# Nanobody substitutions against a nuclear transport factor 2 family protein

The target is a nuclear transport factor 2 family protein from Gammaproteobacteria.

Target sequence: MSTEASCKLDIMEVMSRYALASDNKNYDLLRSLFSDDATISMQFDSDFLGGQGVHFDDPASFIAFVKETATVYRASQHLLGNPLIDVDGEVASIRVNLIGTAFYQDTSTPDTTLYGFYEVALAKMPGSWKIQKLTFTSIGSK

Starting nanobody, numbered sequentially along the chain: DVQLQASGGGSVQAGGSLRLSCVASQNIETMLFMGWYRQVPGSQRERVALIVQQGTSYAGSVEGRFTISRDNAKNSIYLQMNNLKPEDSAVYYCRAFASGDYWGQGTQVTVSS

Predicted complex (target, then binder):
């Protein structure tokens, strides 16, 4: 039986759990998806934040940021699509598109939709694949 | 680096109002979030109000009484504090998060009964 196809399914599940954890504000689940030494970066286009990026040296600082900003949403939906996955032994990568919508606590604030993609490096660890590096690149919002 | 200048603190009787201002040295549209935090001696800073590009949130103890707002043209955020209570007495700090985490110097709010 090919283990590459089964690994690709497992890696897609990791990203699906990332979306679920984010949308459900389940920070224990979100933390569990990352290796301890993981790093996270966000890159934005020039029309957002002047094109400046943000970098987190560890999952705890990233999750603290997510937790702080999530207080403004009553709901969100991370929809992932068009995954491209490479598996090489016990390391892997995935590129996957994001359409992410935010629904605000203040219902007079219009919903925001963010468009972009993730590029993620993963390693096989006992029991599961873990995220070692995650980069998000935005291409626009409306 | 972003420099933040907080002002508008002072002394007020319970039930009164104050408006805090925070002026940033850079375009606030580039911030991932901005907010107001407060600290009493011996305690950690606590979030009072947060603003992102299109959303706000409040601590439960101030909801309905405090309003955070933003004026992009003046590179400023504000905290309108109504129906003040003695437990609102604290040093209030503005914060901006972008490529770094920046804090203002704080402004004292004292509410007497």
């Amino acid at each position: 039986m090919s283990t590459e196809a089964s690994c690709k399914l497992d890696i897609m599940e990791v990203m699906s759990r990332y979306a679920l954890a984010s949308d459900n504000k389940n920070y224990d689940l979100l933390r569990s998806l990352f290796s301890d030494d993981a790093t996270i970066s966000m890159q934005f286009d020039s029309d957002f934040l002047g094109g400046q990026g943000v970098h987190f040296d560890d999952p705890a600082s990233f999750i603290a940021f997510v937790k702080e900003t999530a207080t403004v949403y009553r709901a969100s939906q991370h929809l992932l699509g068009n995954p491209l996955i490479d598996v090489d032994g016990e390391v892997a990568s995935i590129r996957v598109n994001l359409i992410g919508t935010a629904f605000y606590q203040d219902t007079s604030t219009p919903d925001t939709t963010l468009y972009g993609f993730y590029e993620v490096a993963l390693a096989k660890m006992p029991g599961s694949w873990k995220i070692q590096k995650l980069t998000f690149t935005s291409i626009g919002s409306k | 680096d972003v420099q933040l200048q907080a002002s508008g603190g002072g002394s007020v009787q319970a039930g009164g109002s104050l408006r805090l201002s925070c002026v940033a040295s850079q375009n606030i549209e580039t911030m991932l979030f901005m907010g107001w935090y407060r600290q009493v001696p011996g305690s950690q800073r606590e979030r009072v109000a947060l603003i992102v590009q299109q959303g706000t949130s409040y601590a439960g103890s101030v909801e309905g009484r405090f309003t955070i707002s933003r004026d992009n043209a003046k590179n400023s955020i504000y905290l309108q504090m109504n129906n003040l209570k003695p437990e609102d007495s604290a040093v209030y700090y503005c914060r901006a998060f972008a490529s770094g985490d920046y804090w203002g110097q704080g402004t004292q709010v004292t509410v007497s009964s």

Nothing here is measured in a lab: every structure is a prediction, and each effect is judged from the modelled interface.

## 1. Ala98 to Trp

Ala98, in the binder's CDR3, only grazes target Val54. With Trp in its place, predicted binding is improved, and this candidate becomes the parent, the design on which further substitutions are made.

Trp98 rests against target Gln52 and hydrogen bonds to it, while binder Phe97 gains contact with target Val54. The benefit could come from the new side chain or from a shift in the loop around it.

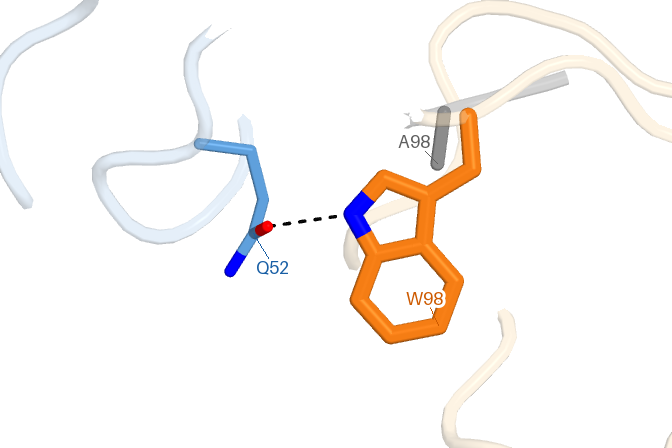
Ala98 to Trp beside target Gln52, with the old side chain in gray, the new one in orange and the target in blue. These views use one predicted model apiece and draw its polar contacts as dashes; a bond that most other predictions lack is treated as absent in the text.

## 2. Leu32 to Met

In CDR1, binder Leu32 sits against a hydrophobic patch formed by target Phe44, Leu49, Val54 and Phe65. Computed binding goes down with Met, and the parent keeps Leu.

Met32 retains only Phe44. Elsewhere, binder Tyr37 and Leu50 settle against target Glu68 and binder Gln53 hydrogen bonds to target Tyr73, but binder Arg47 loses its salt bridge to Glu68. Poorer coverage of the patch, the lost charge pair, or both may be responsible.

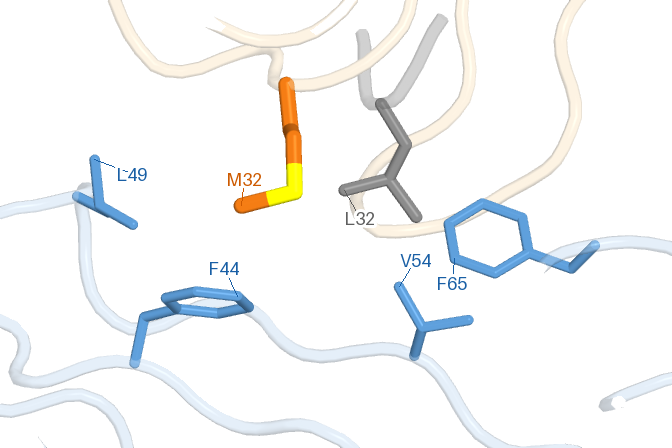
Leu32 to Met, with target Phe44, Leu49, Val54 and Phe65.

## 3. Ser57 to Arg

Ser57 in the binder's CDR2 hydrogen bonds to Thr71 and lies against Thr71 and Val72, on a target helix. Arg is predicted to destabilize the complex severely and is dropped.

The candidate has no reliably modelled binding position, so its contacts cannot be read. A long, charged side chain may simply not fit so close to the helix.

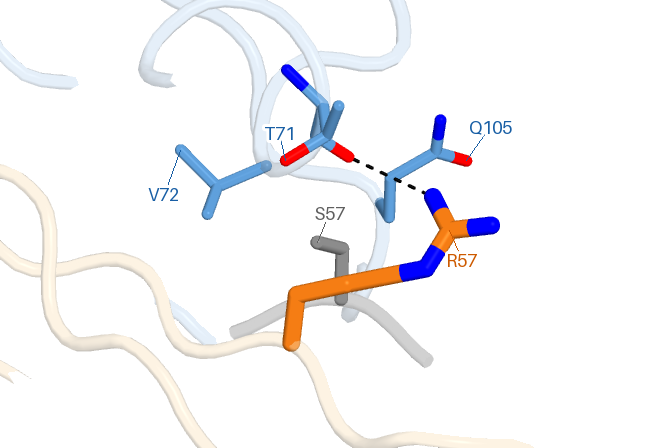
Ser57 to Arg, with target Thr71, Val72 and Gln105.

## 4. Gly55 to His

Binder Gly55, also in CDR2, makes only glancing contact with target Val72 and Tyr104. Predicted binding is greatly reduced with His, so Gly stays.

His55 touches target Val72, Tyr104 and Thr109 and hydrogen bonds to Tyr104. However, binder Gln54 loses its packing against Tyr104, and binder Phe97 leaves target Val54. Glycine allows backbone shapes that other residues adopt poorly, and losing that freedom or crowding the loop may outweigh the added contacts.

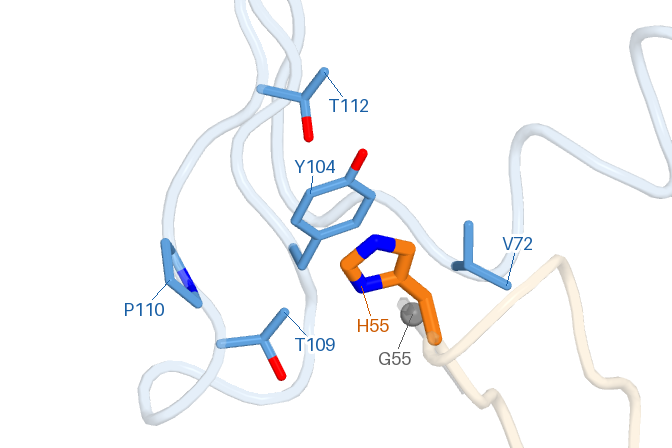
Gly55 to His, with target Val72, Tyr104, Thr109, Pro110 and Thr112.

## 5. Ser57 to His

This candidate puts a ring in place of binder Ser57, which contacts target Thr71 and Val72 and hydrogen bonds to the former. Computed binding goes down, and the parent stands.

His57 still touches both residues and hydrogen bonds to the Thr71 backbone, while binder Leu50 gains contact with target Glu68. The contacts do not explain the loss, though the His and Arg results together suggest that bulk is unwelcome here.

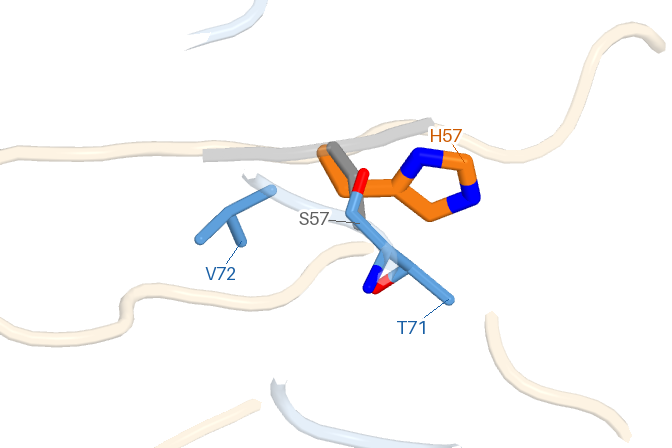
Ser57 to His, with target Thr71 and Val72.

## 6. Arg95 to Asn

Arg95 in the binder's CDR3 forms a salt bridge with Glu68 on the target helix. With Asn, computed binding goes down sharply, and Arg is retained.

No dependable arrangement of the complex emerges. Asn is short and neutral and cannot replace the salt bridge, which suggests that this charge pair helps anchor the nanobody.

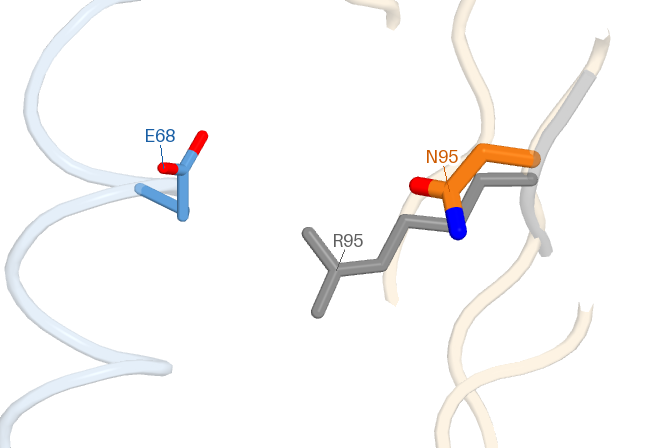
Arg95 to Asn, with target Glu68.

## 7. Gln54 to Arg

In the parent's CDR2, Gln54 lies against target Tyr104 and Thr109 and hydrogen bonds to target Thr112 and the Pro110 backbone. Arg is predicted to stabilize the complex and joins Trp98 in the new parent.

Arg54 preserves all of these contacts and adds a hydrogen bond to the backbone of target Asp111. Its long chain and donor-rich guanidinium group probably suit the exposed carbonyls of this target loop.

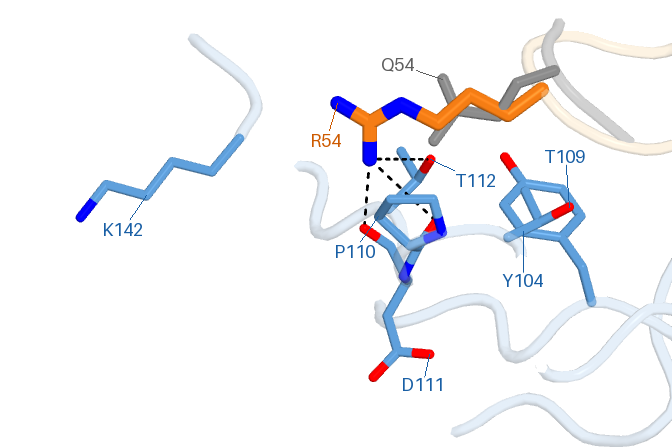
Gln54 to Arg, with target Tyr104, Thr109, Pro110, Asp111 and Thr112.

## 8. Leu32 to Met

The substitution is now made in the parent carrying Arg54, where binder Leu32 still meets target Phe44, Leu49, Val54 and Phe65. Predicted binding is essentially unchanged, and Met is not adopted.

This time Met32 holds Phe44, Leu49 and Phe65, and no salt bridge is lost. That may explain the milder result than in candidate 2: the same substitution can be modelled differently in a different parent.

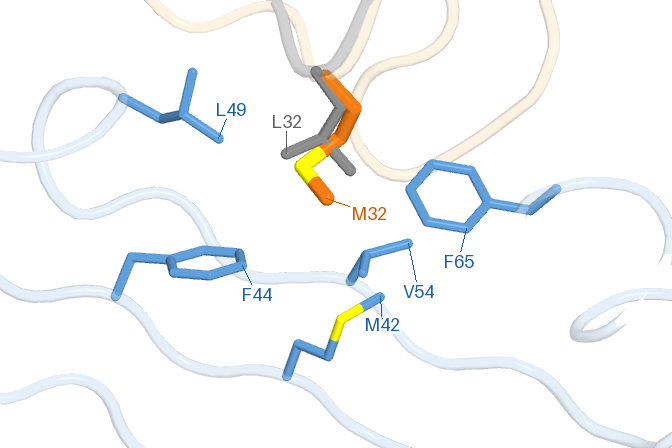
Leu32 to Met, with target Met42, Phe44, Leu49, Val54 and Phe65.

## 9. Gly55 to Thr

A branched side chain replaces binder Gly55, which skims target Val72 and Tyr104. The substitution is predicted to destabilize the complex strongly and is discarded.

The binder's placement is too uncertain to assign contacts. As with His, the likely difficulty is that the loop needs either the small size or the backbone freedom of glycine.

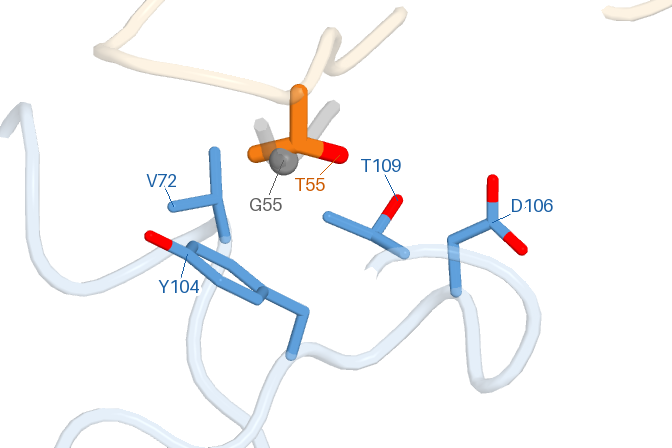
Gly55 to Thr, with target Val72, Tyr104, Asp106 and Thr109.

## 10. Leu32 to Val

Val shortens binder Leu32 where it faces target Phe44, Leu49, Val54 and Phe65. Computed binding stays about level, and Leu remains in the parent.

Val32 keeps Leu49 and Phe65. Binder Gln53 gains a hydrogen bond to target Tyr104, while binder Thr30 loses contact with Leu49. A smaller hydrophobic residue appears to cover enough of the patch, perhaps helped by the new bond.

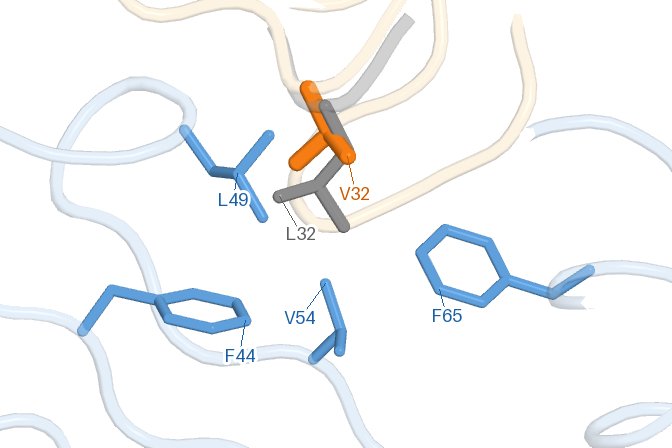
Leu32 to Val, with target Phe44, Leu49, Val54 and Phe65.

## 11. Trp98 to Ser

In the current parent, Trp98 rests on target Gln52 without the hydrogen bond seen earlier. Computed binding goes up with Ser, so the parent now carries Arg54 and Ser98.

Ser98 only brushes target Val54, and the contacts do not account for the gain. The large ring is evidently dispensable in this parent, which cautions against crediting the result of candidate 1 to its packing alone.

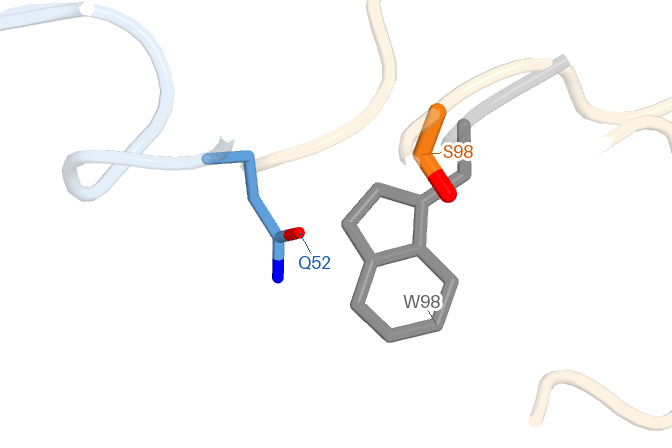
Trp98 to Ser, with target Gln52.

## 12. Thr30 to Val

Thr30 in the binder's CDR1 touches Leu49 and Gln52 in a target loop. Val leaves predicted binding about the same and is not carried forward.

Val30 makes the same contacts. Because Val resembles Thr in shape but has a methyl in place of the hydroxyl, that hydroxyl probably contributes little.

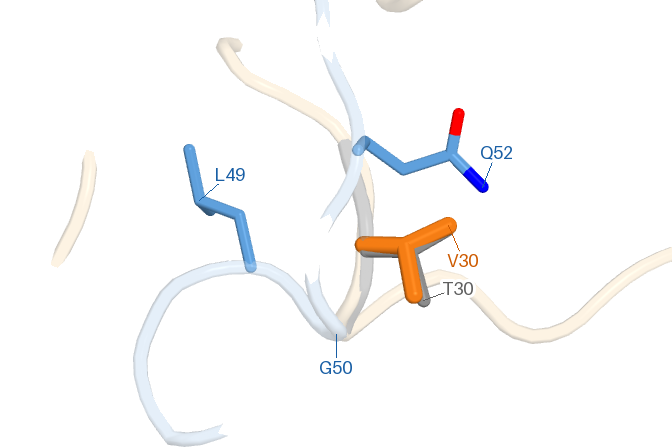
Thr30 to Val, with target Leu49, Gly50 and Gln52.

## 13. Gly55 to Pro

Pro replaces binder Gly55 at its faint contact with target Val72 and Tyr104. Predicted binding is reduced by a wide margin, and the parent keeps Gly.

Pro55 presses against both residues, but binder Arg54 loses its packing with target Tyr104 and Thr109, and binder Thr30 leaves target Leu49. With His, Thr and Pro all costly, glycine seems to be needed for the CDR2 shape that positions its neighbour at 54.

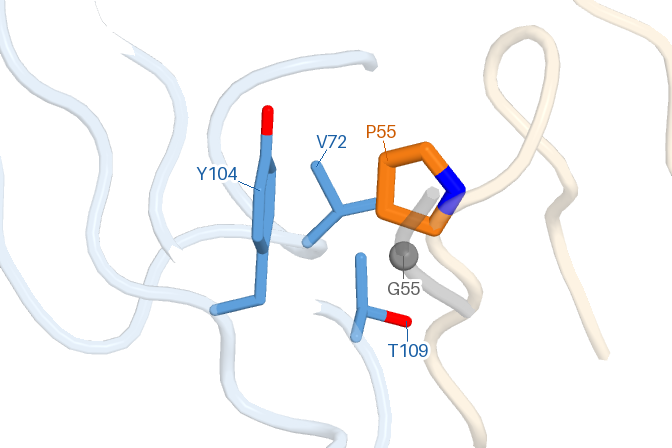
Gly55 to Pro, with target Val72, Tyr104 and Thr109.

## 14. Ser98 to Asp

This candidate adds a negative charge at binder Ser98, which lies just within reach of target Val54. Computed binding holds roughly steady, so Ser stays.

Asp98 only skims target Gly53 and Val54. Binder Ser99 gains a hydrogen bond to the backbone of target His55, while binder Thr30 loses contact with target Leu49. These shifts may offset each other, or the position may be too peripheral for the charge to matter.

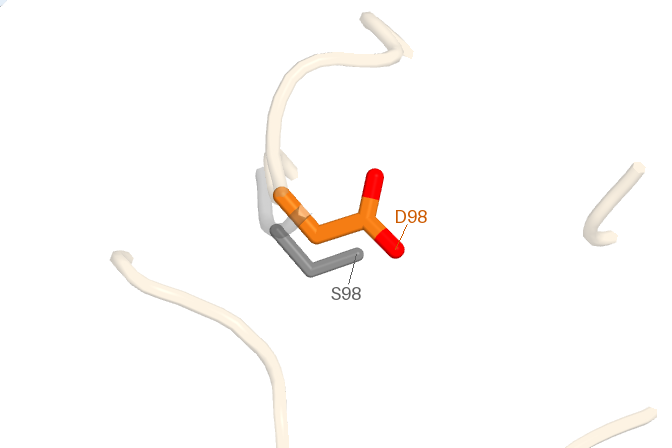
Ser98 to Asp, with no target residue near enough to be drawn.

## 15. Thr30 to Ile

Ile offers a larger, nonpolar side chain where binder Thr30 meets target Leu49 and Gln52. Predicted binding is effectively unchanged, and Thr is retained.

Ile30 reaches the same residues and no others. Thr, Val and Ile all branch at the beta carbon, and that shared shape seems sufficient here.

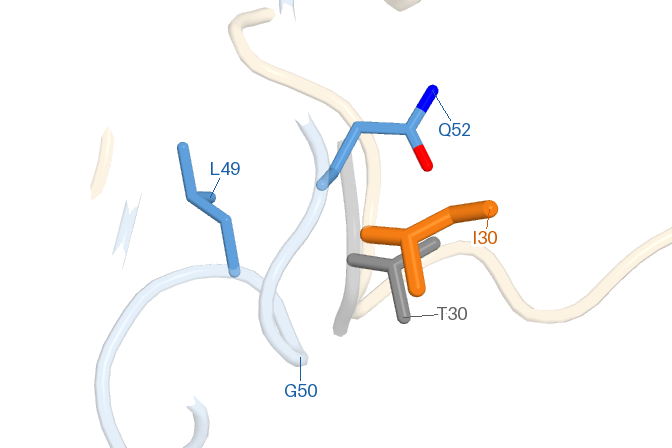
Thr30 to Ile, with target Leu49, Gly50 and Gln52.

## 16. Ser57 to Ala

Ala removes the hydroxyl from binder Ser57, which hydrogen bonds to target Thr71 and sits against Thr71 and Val72. The complex is predicted to be about as stable as before, and the parent stands.

Ala57 keeps both packing contacts without the hydrogen bond. Set beside the losses with His and Arg, this suggests that small size matters more here than the bond does.

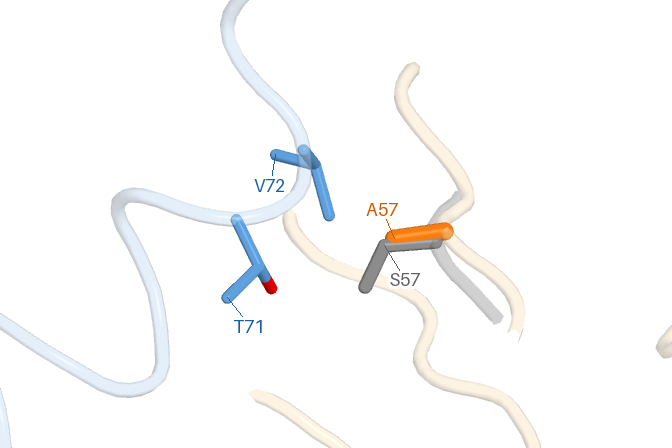
Ser57 to Ala, with target Thr71 and Val72.

## 17. Glu29 to Val

Glu29, in the binder's CDR1, has only marginal contact with target Leu49. Computed binding shows no clear change with Val, so Glu remains.

Val29 also scarcely reaches Leu49. The position is probably too far from the target for a hydrophobic side chain to bury useful surface.

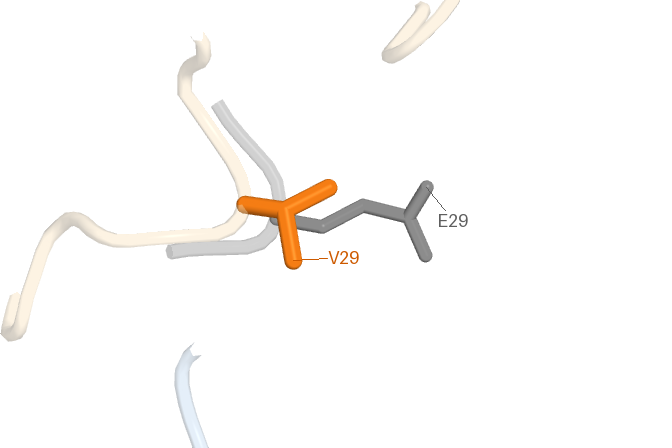
Glu29 to Val, with no target residue close enough to appear.

## 18. Leu32 to Ser

A small polar residue replaces binder Leu32 against target Phe44, Leu49, Val54 and Phe65. Predicted binding is reduced, and the parent keeps Leu.

Ser32 touches only Phe65 and probably leaves much of the hydrophobic patch uncovered. At this position, the candidates that match their parent keep both Leu49 and Phe65, while those that fall behind do not.

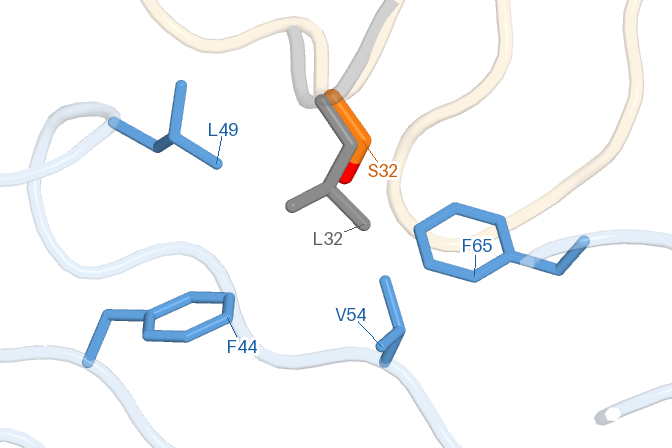
Leu32 to Ser, with target Phe44, Leu49, Val54 and Phe65.

## The resulting design

The best design overall is candidate 11, which differs from the start by Gln54 to Arg and Ala98 to Ser, the latter reached by way of Trp. Its predicted binding is greatly improved over the starting nanobody, and its interface is modelled with confidence.

Final sequence: DVQLQASGGGSVQAGGSLRLSCVASQNIETMLFMGWYRQVPGSQRERVALIVQRGTSYAGSVEGRFTISRDNAKNSIYLQMNNLKPEDSAVYYCRAFSSGDYWGQGTQVTVSS

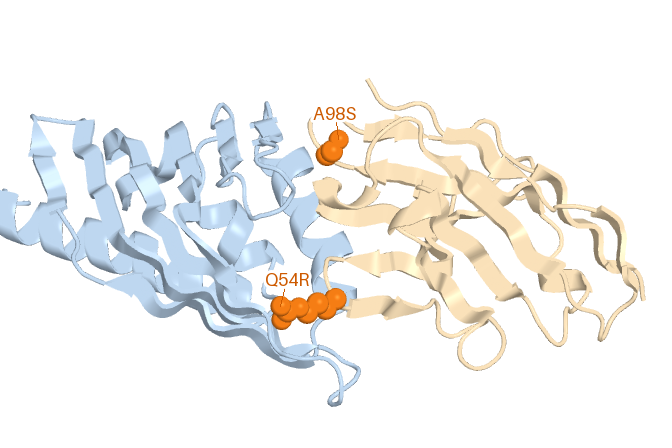
The whole final complex, with the target in pale blue, the binder in pale orange and the side chains that differ from the start as orange spheres.

## What this target wants from a binder

The predictions favor positive charge around target Glu68. Binder Arg95 and Arg47 form salt bridges with it, supported by Tyr37 and Leu50. Of these, only Arg95 is tested, and replacing it with Asn is very costly.

The target's hydrophobic patch favors a nonpolar residue at binder position 32. Leu covers it most fully, Val does about as well, and Met varies with the parent. Binder Phe33 and Phe97 also meet target Phe65, while binder Val52 touches target Thr69 and Val72, though none of these is varied.

In CDR2, the predictions favor Arg at 54 to bond with the backbone of target Pro110 and Asp111, Gly at 55, and a small residue such as Ser or Ala at 57. Binder positions 29 and 30 tolerate the substitutions tried without benefiting from them. At binder position 98, Ser is preferred to Trp and roughly matched by Asp, for reasons the contacts leave open.

For predicted binding, the changes to avoid in the binder are removing Arg95, replacing Gly55, adding bulk at 57 and putting a small polar residue at 32.